How does a nanobody grip a surface where oily side chains lie among charged groups and exposed backbone? It has to cover the greasy parts without stranding polar atoms away from water. That is the problem posed by our target, a bacterial MoaD/ThiS family protein. All structures here are computed, so every effect on binding is a prediction rather than a measurement.

The target sequence is: MKCTIVVELKLFMFLKKHLPKTAAEGKVQLEFEKGATVKDLLSRMGIPVEDDNIIVINGIAYKQNDTTNALELNDGDTIAIFPPIAGGSRLLPDLRR

The starting nanobody is: QVKLEESGGGSVQAGGSLRLSCAASGHISDDYIMGWFRQVPGKEREGVARILTGVGVTWYADSVRDRFTISQDNAKNTVYLQMNSLKLEDTAIYYCTLADIEDWDDDWGNAVWGQGTQVTVSS

Backbone model:
Amino acid sequence: MKCTIVVELKLFMFLKKHLPKTAAEGKVQLEFEKGATVKDLLSRMGIPVEDDNIIVINGIAYKQNDTTNALELNDGDTIAIFPPIAGGSRLLPDLRR
Amino acid sequence: QVKLEESGGGSVQAGGSLRLSCAASGHISDDYIMGWFRQVPGKEREGVARILTGVGVTWYADSVRDRFTISQDNAKNTVYLQMNSLKLEDTAIYYCTLADIEDWDDDWGNAVWGQGTQVTVSS
């Protein structure tokens, strides 16, 4: 009986400091209990939940906030996290509202 | 050591379409931000569109959203800017840019810039 999920996380730029030294290409596989959230992933990695990073889940970009942090993780999810990379707001991704 | 080869500019009537291409060569083993800036003489350069290669996340200036589409080839060495429904105000020199996401900063000071491609839209 499978009670866990596995997700793939890629971190960019200075966020890569949160990865284990064995991670290749900025990536790590993470195992969680079913029902785990983005907040649980951030906490596992030591990324402050109040930061304003960009979180991409299965190709969809979100602003890191309380709504996004509450999203449930699913087995096979691919997640990328990077800091806001556009100077000013003009070239930020189209974030979900 | 990274080199950018730009192509695809030219003249077109308003409402027409053009496709710009930018091919990167050299050592490009990591994720990059590629895209275009444009400059109208006498004005500051403005960002047009970008793509984070590999991940595929895109950004567009509000003035071109829904009219321009940035994409990448399978090898992730070449990006394309499809420019549809062109307007007179799209007339500018378009510069391809490439920045390693790990060296990127807000001023694009570490970016590689192409030589520029003229796009001219006439009525």

Numbering runs sequentially along each chain, not by an antibody scheme. Each candidate mutates the best nanobody so far, the parent sequence.

What do I101→F and W104→Y do in CDR3? The candidate ranks better and becomes the parent sequence. F101 keeps isoleucine's contacts with target F12 and M13 and also reaches F82 and I85. Y104 lies against target I85 and A86, as tryptophan does, and adds a hydrogen bond to the A86 backbone. Either gain could be responsible.

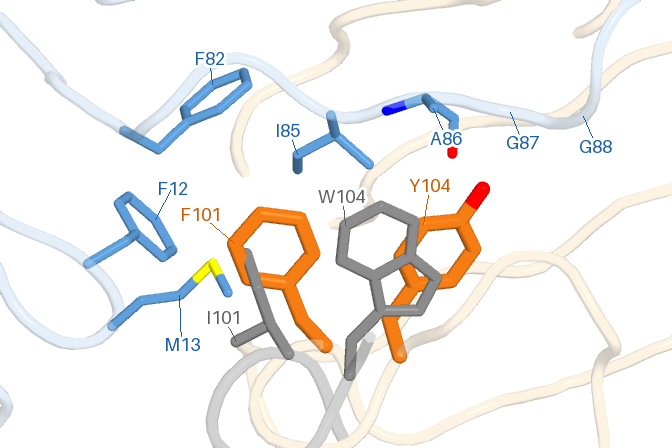
I101→F and W104→Y near target F12, M13, F82, I85 and A86, with old side chains gray, new ones orange and the target blue. Dashes in these pictures mark polar contacts in a single prediction; the description keeps to bonds found in a majority of the models.

How about D31→R in CDR1 with V57→I in CDR2? This pair scores far below the parent sequence, with no reliable pose. Binder D31 forms a salt bridge with target K10, so arginine plausibly brings repulsion. The larger I57 might also crowd target V56, A61 and F82, where valine rests.

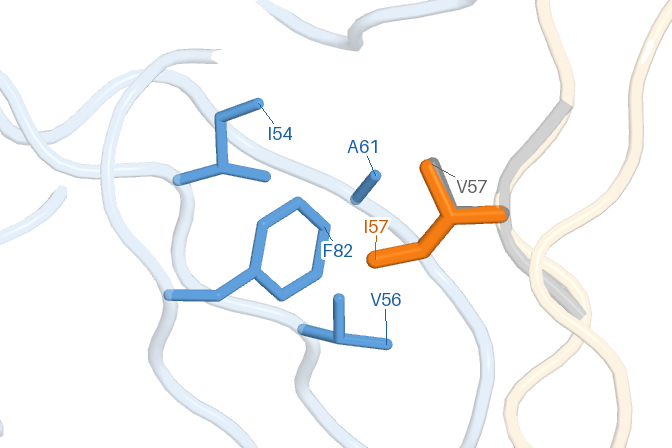
V57→I overlaid on the parent pose, near target I54, V56, A61 and F82.

Suppose we make I33→L in CDR1 and revert F101→I? The result is expected to be a stronger binder, and both mutations are kept. L33 reaches target I85, whereas I33 has no steady partner. I101 gives up target F82 and I85 but holds F12 and M13. Leucine may take over the job of covering I85.

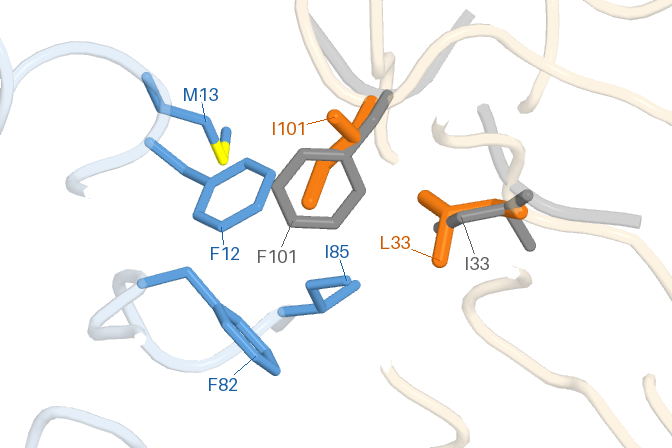
F101→I and I33→L beside target F12, M13, F82 and I85.

What follows from R50→M and L52→T in CDR2? The candidate ranks worse. Position 50 trades target L91 for I85, while T52 stays against F82. The pose shifts, bringing the nanobody framework onto target G87 but parting binder D31 from target K10 and F12. Those losses may outweigh the gains.

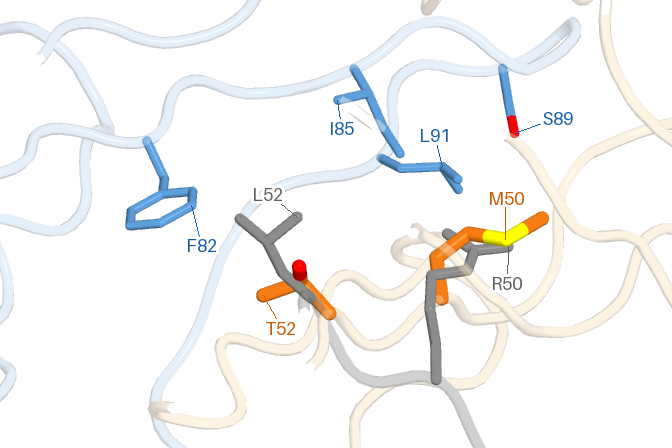
R50→M and L52→T beside target F82, I85 and L91.

And D31→L, L33→V, I101→L and Y104→W, across CDR1 and CDR3? We expect a far weaker binder. L31 and L101 both add contact with target F82, but the pose moves and the salt bridge to K10 disappears. V33 and W104 both lose target I85, and binder T58 loses its backbone hydrogen bond to target D94. Extra grease apparently cannot compensate.

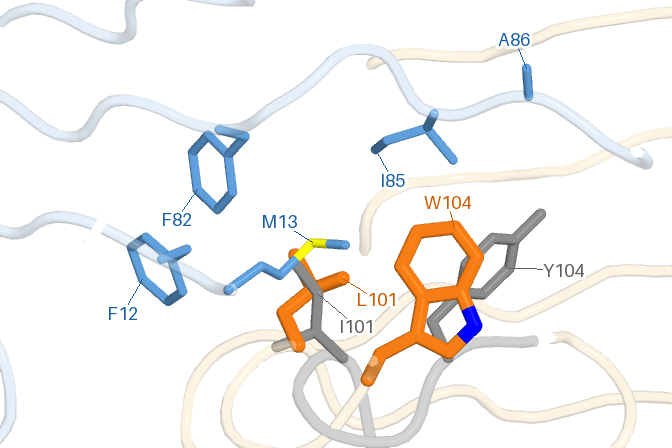
Y104→W and I101→L near target F12, M13, F82 and I85.

Where do V55→I and T58→F in CDR2, with I101→W and E102→M in CDR3, leave us? Far below the parent sequence, and without a trustworthy pose. Binder E102 pairs with target K16 and hydrogen-bonds to the M13 backbone, chemistry that methionine's side chain cannot supply. Added bulk at the other three positions may also interfere.

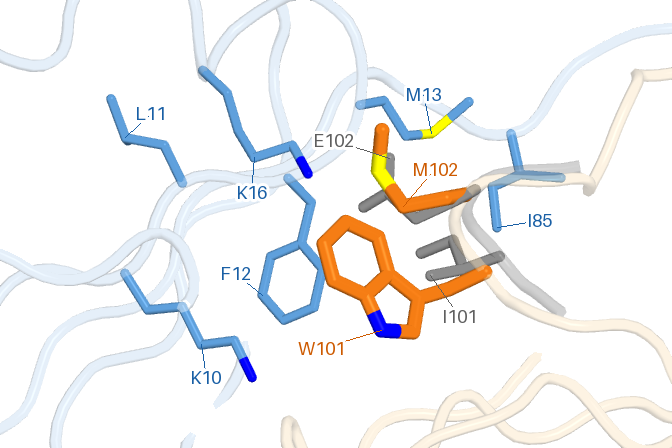
I101→W and E102→M overlaid on the parent pose, near target F12, M13 and K16.

What if I101→W comes instead with D31→Y, T58→I and Y104→F? This candidate also ranks far worse, and its placement is uncertain. It removes the acid facing target K10 and the hydroxyl at binder position 104. Tryptophan may be too large beside target F12 and M13, though neither candidate isolates it.

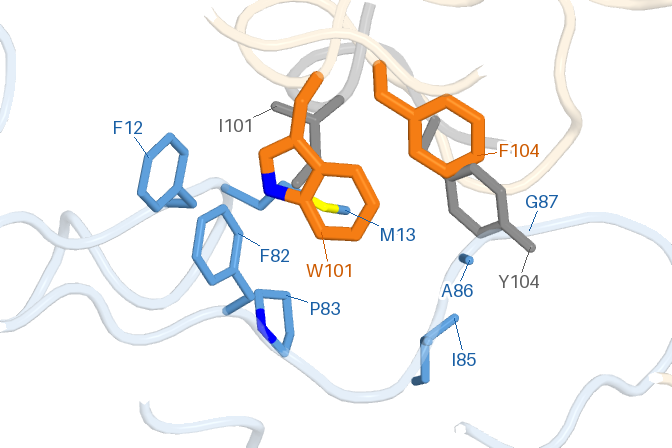
I101→W and Y104→F near target F12, M13, I85 and A86.

How do L52→Y and E102→K fare? They score far below the parent sequence, and no dependable complex emerges. Lysine puts a positive charge where glutamate pairs with target K16, which suggests repulsion. Tyrosine may also overfill leucine's place against target F82.

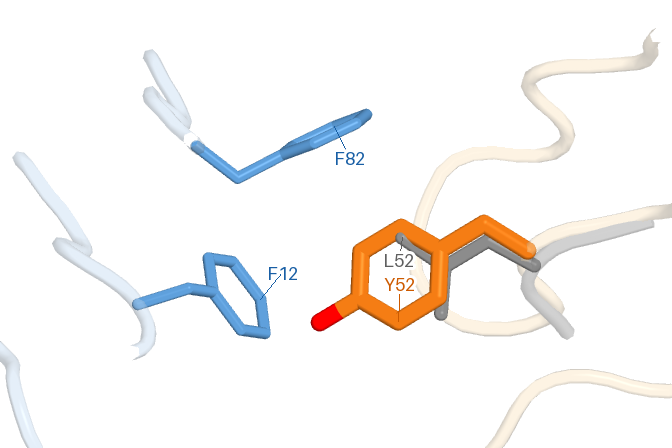
L52→Y overlaid on the parent pose, beside target F12 and F82.

What does CDR2 make of L52→T with V55→W? The ranking is about level, so the parent sequence stays. T52 still meets target F82. Where valine touches target F12 and V56, tryptophan spans F12, A80 and F82. Its broad ring might offset the smaller side chain at 52, or both mutations might be neutral.

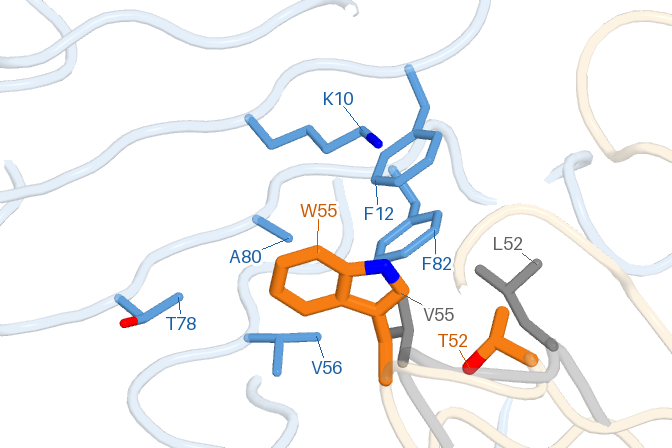
V55→W and L52→T near target F12, V56, A80 and F82.

What about D31→E with R50→M? The prediction is a far weaker binder. Yet E31 keeps the salt bridge to target K10 and the contact with F12, and M50 rests on target L91 just as arginine does. The contacts do not explain this drop.

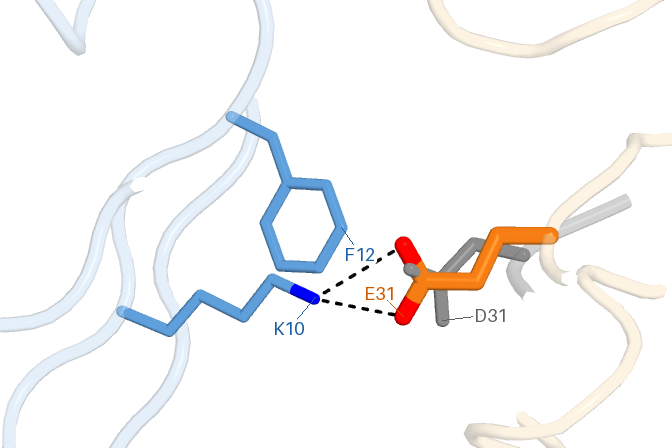
D31→E beside target K10 and F12.

And if D31→E joins V55→P, T58→L and I101→L? The candidate ranks far worse. E31, L58 and L101 keep their predecessors' partners, but P55 retains only target V56, losing F12. Binder E102 also loses its hydrogen bond to the target M13 backbone. These losses may matter, as may proline's constraint on CDR2.

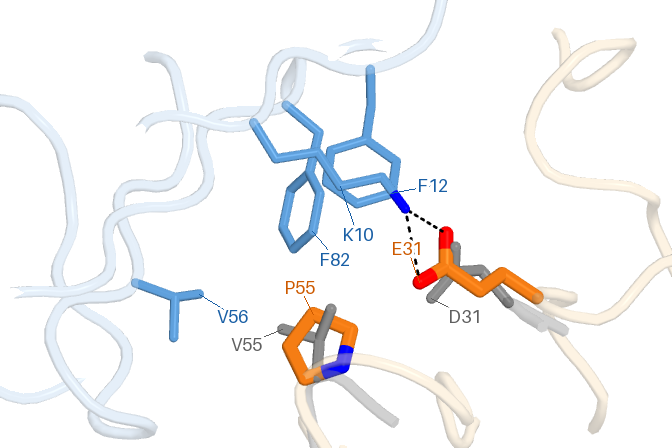
V55→P and D31→E near target K10, F12, V56 and F82.

What happens with D31→M and Y104→Q? This one scores below the parent sequence and adopts a different pose. M31 lies on target F82 instead of K10 and F12. Q104 only grazes target M13 and K16, whereas tyrosine sits against M13 and I85. Losing both an acid and a ring plausibly unseats the nanobody.

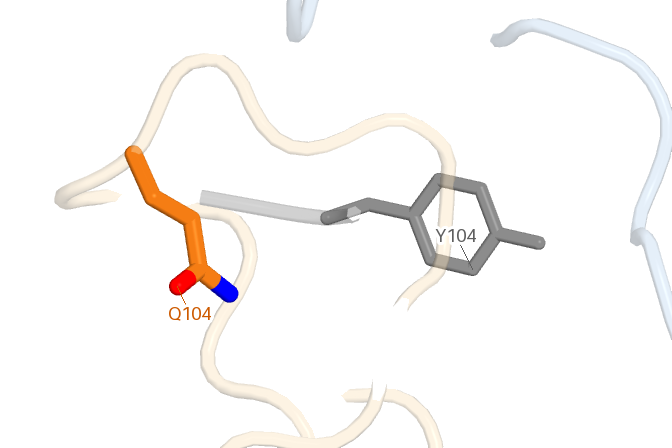
Y104→Q, with the parent nanobody overlaid on the new pose.

What should we expect from D31→E, R50→M, L52→T and V55→W together? The candidate ranks better, and all four enter the parent sequence. In a shifted pose, W55 covers target A80 and F82 as well as valine's partners, F12 and V56. M50 moves from target L91 to I85, and framework residues F37 and G47 engage target G87. E31 and T52 now only brush their partners, and binder E102 loses its bond to target M13.

Split into two pairs, these same mutations rank level and far worse. Perhaps the shift pays off when a large ring at 55 can cover the target's hydrophobic strands.

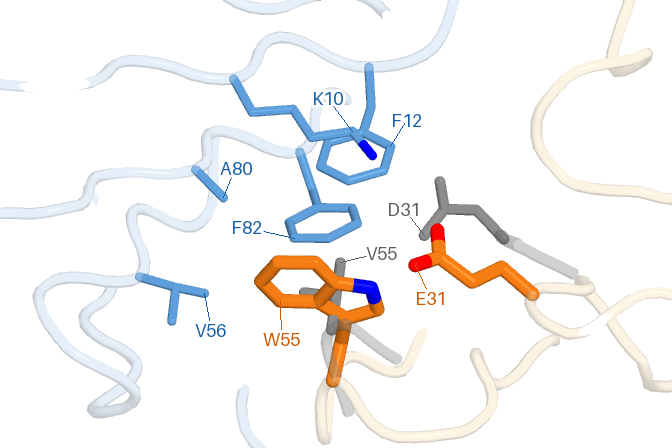
V55→W and D31→E near target K10, F12, V56, A80 and F82.

From here, what do W55→Y and E102→K do? The nanobody is expected to be a weaker binder. Y55 keeps all of tryptophan's partners, while K102 loses the salt bridge and scarcely reaches target K16. Charge reversal is the likelier cause, though the smaller ring may contribute.

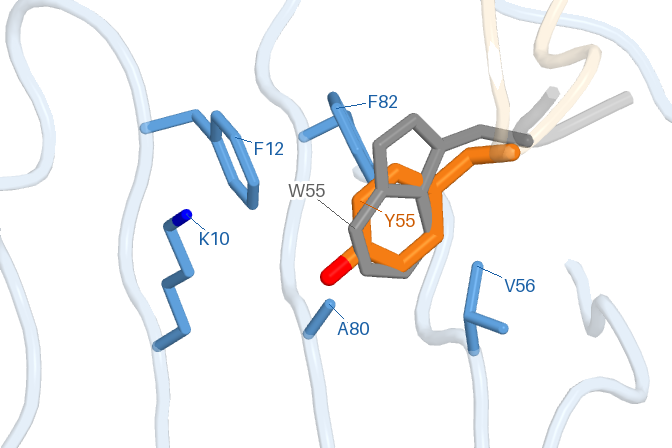
W55→Y beside target F12, V56, A80 and F82.

How does CDR3 respond to E102→L and Y104→L? The candidate ranks worse. L102 touches target F12 and makes a backbone hydrogen bond with K16, but the salt bridge is gone. L104 keeps target M13 while losing I85 and the bond to the A86 backbone. Leucine seems a poor substitute for these polar links.

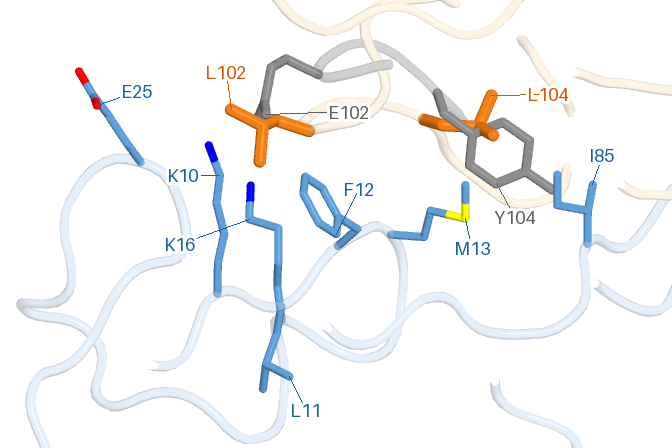
E102→L and Y104→L near target F12, M13, K16 and I85.

And what of W55→V, T58→A, E102→P and Y104→W? They score far below the parent sequence, with no credible pose. Valine shrinks the cover over the target's strands, and alanine removes a hydroxyl near the backbone of target D94 and L95. The acid facing target K16 and the tyrosine bonded to A86 go too, so the blame cannot be apportioned.

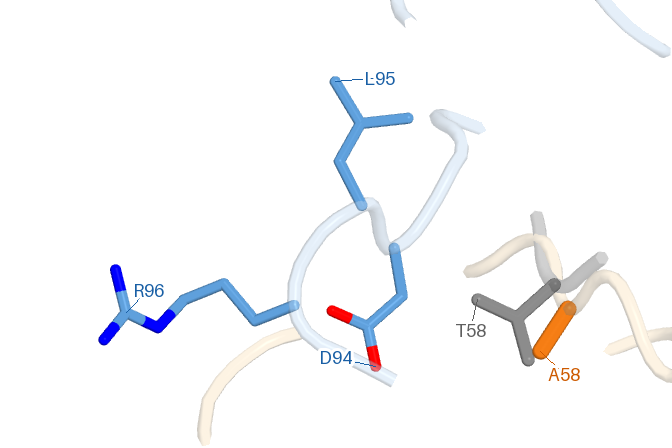
T58→A beside target D94, L95 and R96.

The best design carries D31→E, I33→L, R50→M, L52→T, V55→W and W104→Y. It ranks far better than the start, and its interface is predicted with confidence.

Its sequence is: QVKLEESGGGSVQAGGSLRLSCAASGHISDEYLMGWFRQVPGKEREGVAMITTGWGVTWYADSVRDRFTISQDNAKNTVYLQMNSLKLEDTAIYYCTLADIEDYDDDWGNAVWGQGTQVTVSS

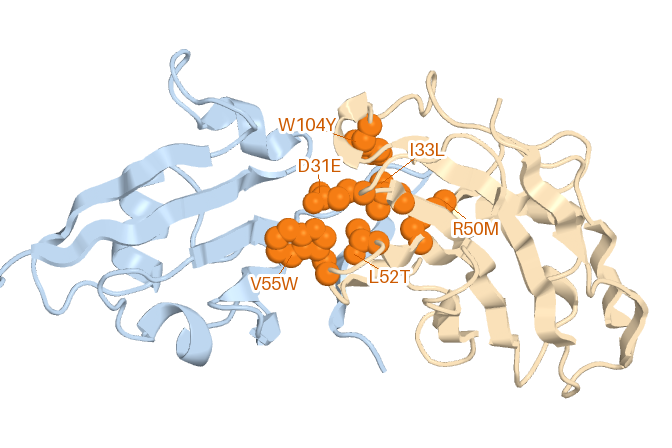
The final complex, with the target pale blue, the nanobody pale orange and side chains that differ from the start as orange spheres.

So what does this target want? The predictions favor broad hydrophobic cover: binder W55 over target F12, V56, A80 and F82, M50 on I85, and moderate aliphatic side chains at 33 and 101 around M13. Binder W59, never mutated, spans target M13, F82, I85 and L91 to P93.

Around that core, they favor polar partners: an acid at 102 for target K16, tyrosine at 104 for I85 and the A86 backbone, and binder T58 and R65 for target D94. Candidates that replace T58, E102 or Y104, remove the acid at 31, or put tryptophan at 101 all rank worse, although always alongside other mutations. The predictions favor avoiding those changes, and judging positions 31, 50, 52 and 55 as a set.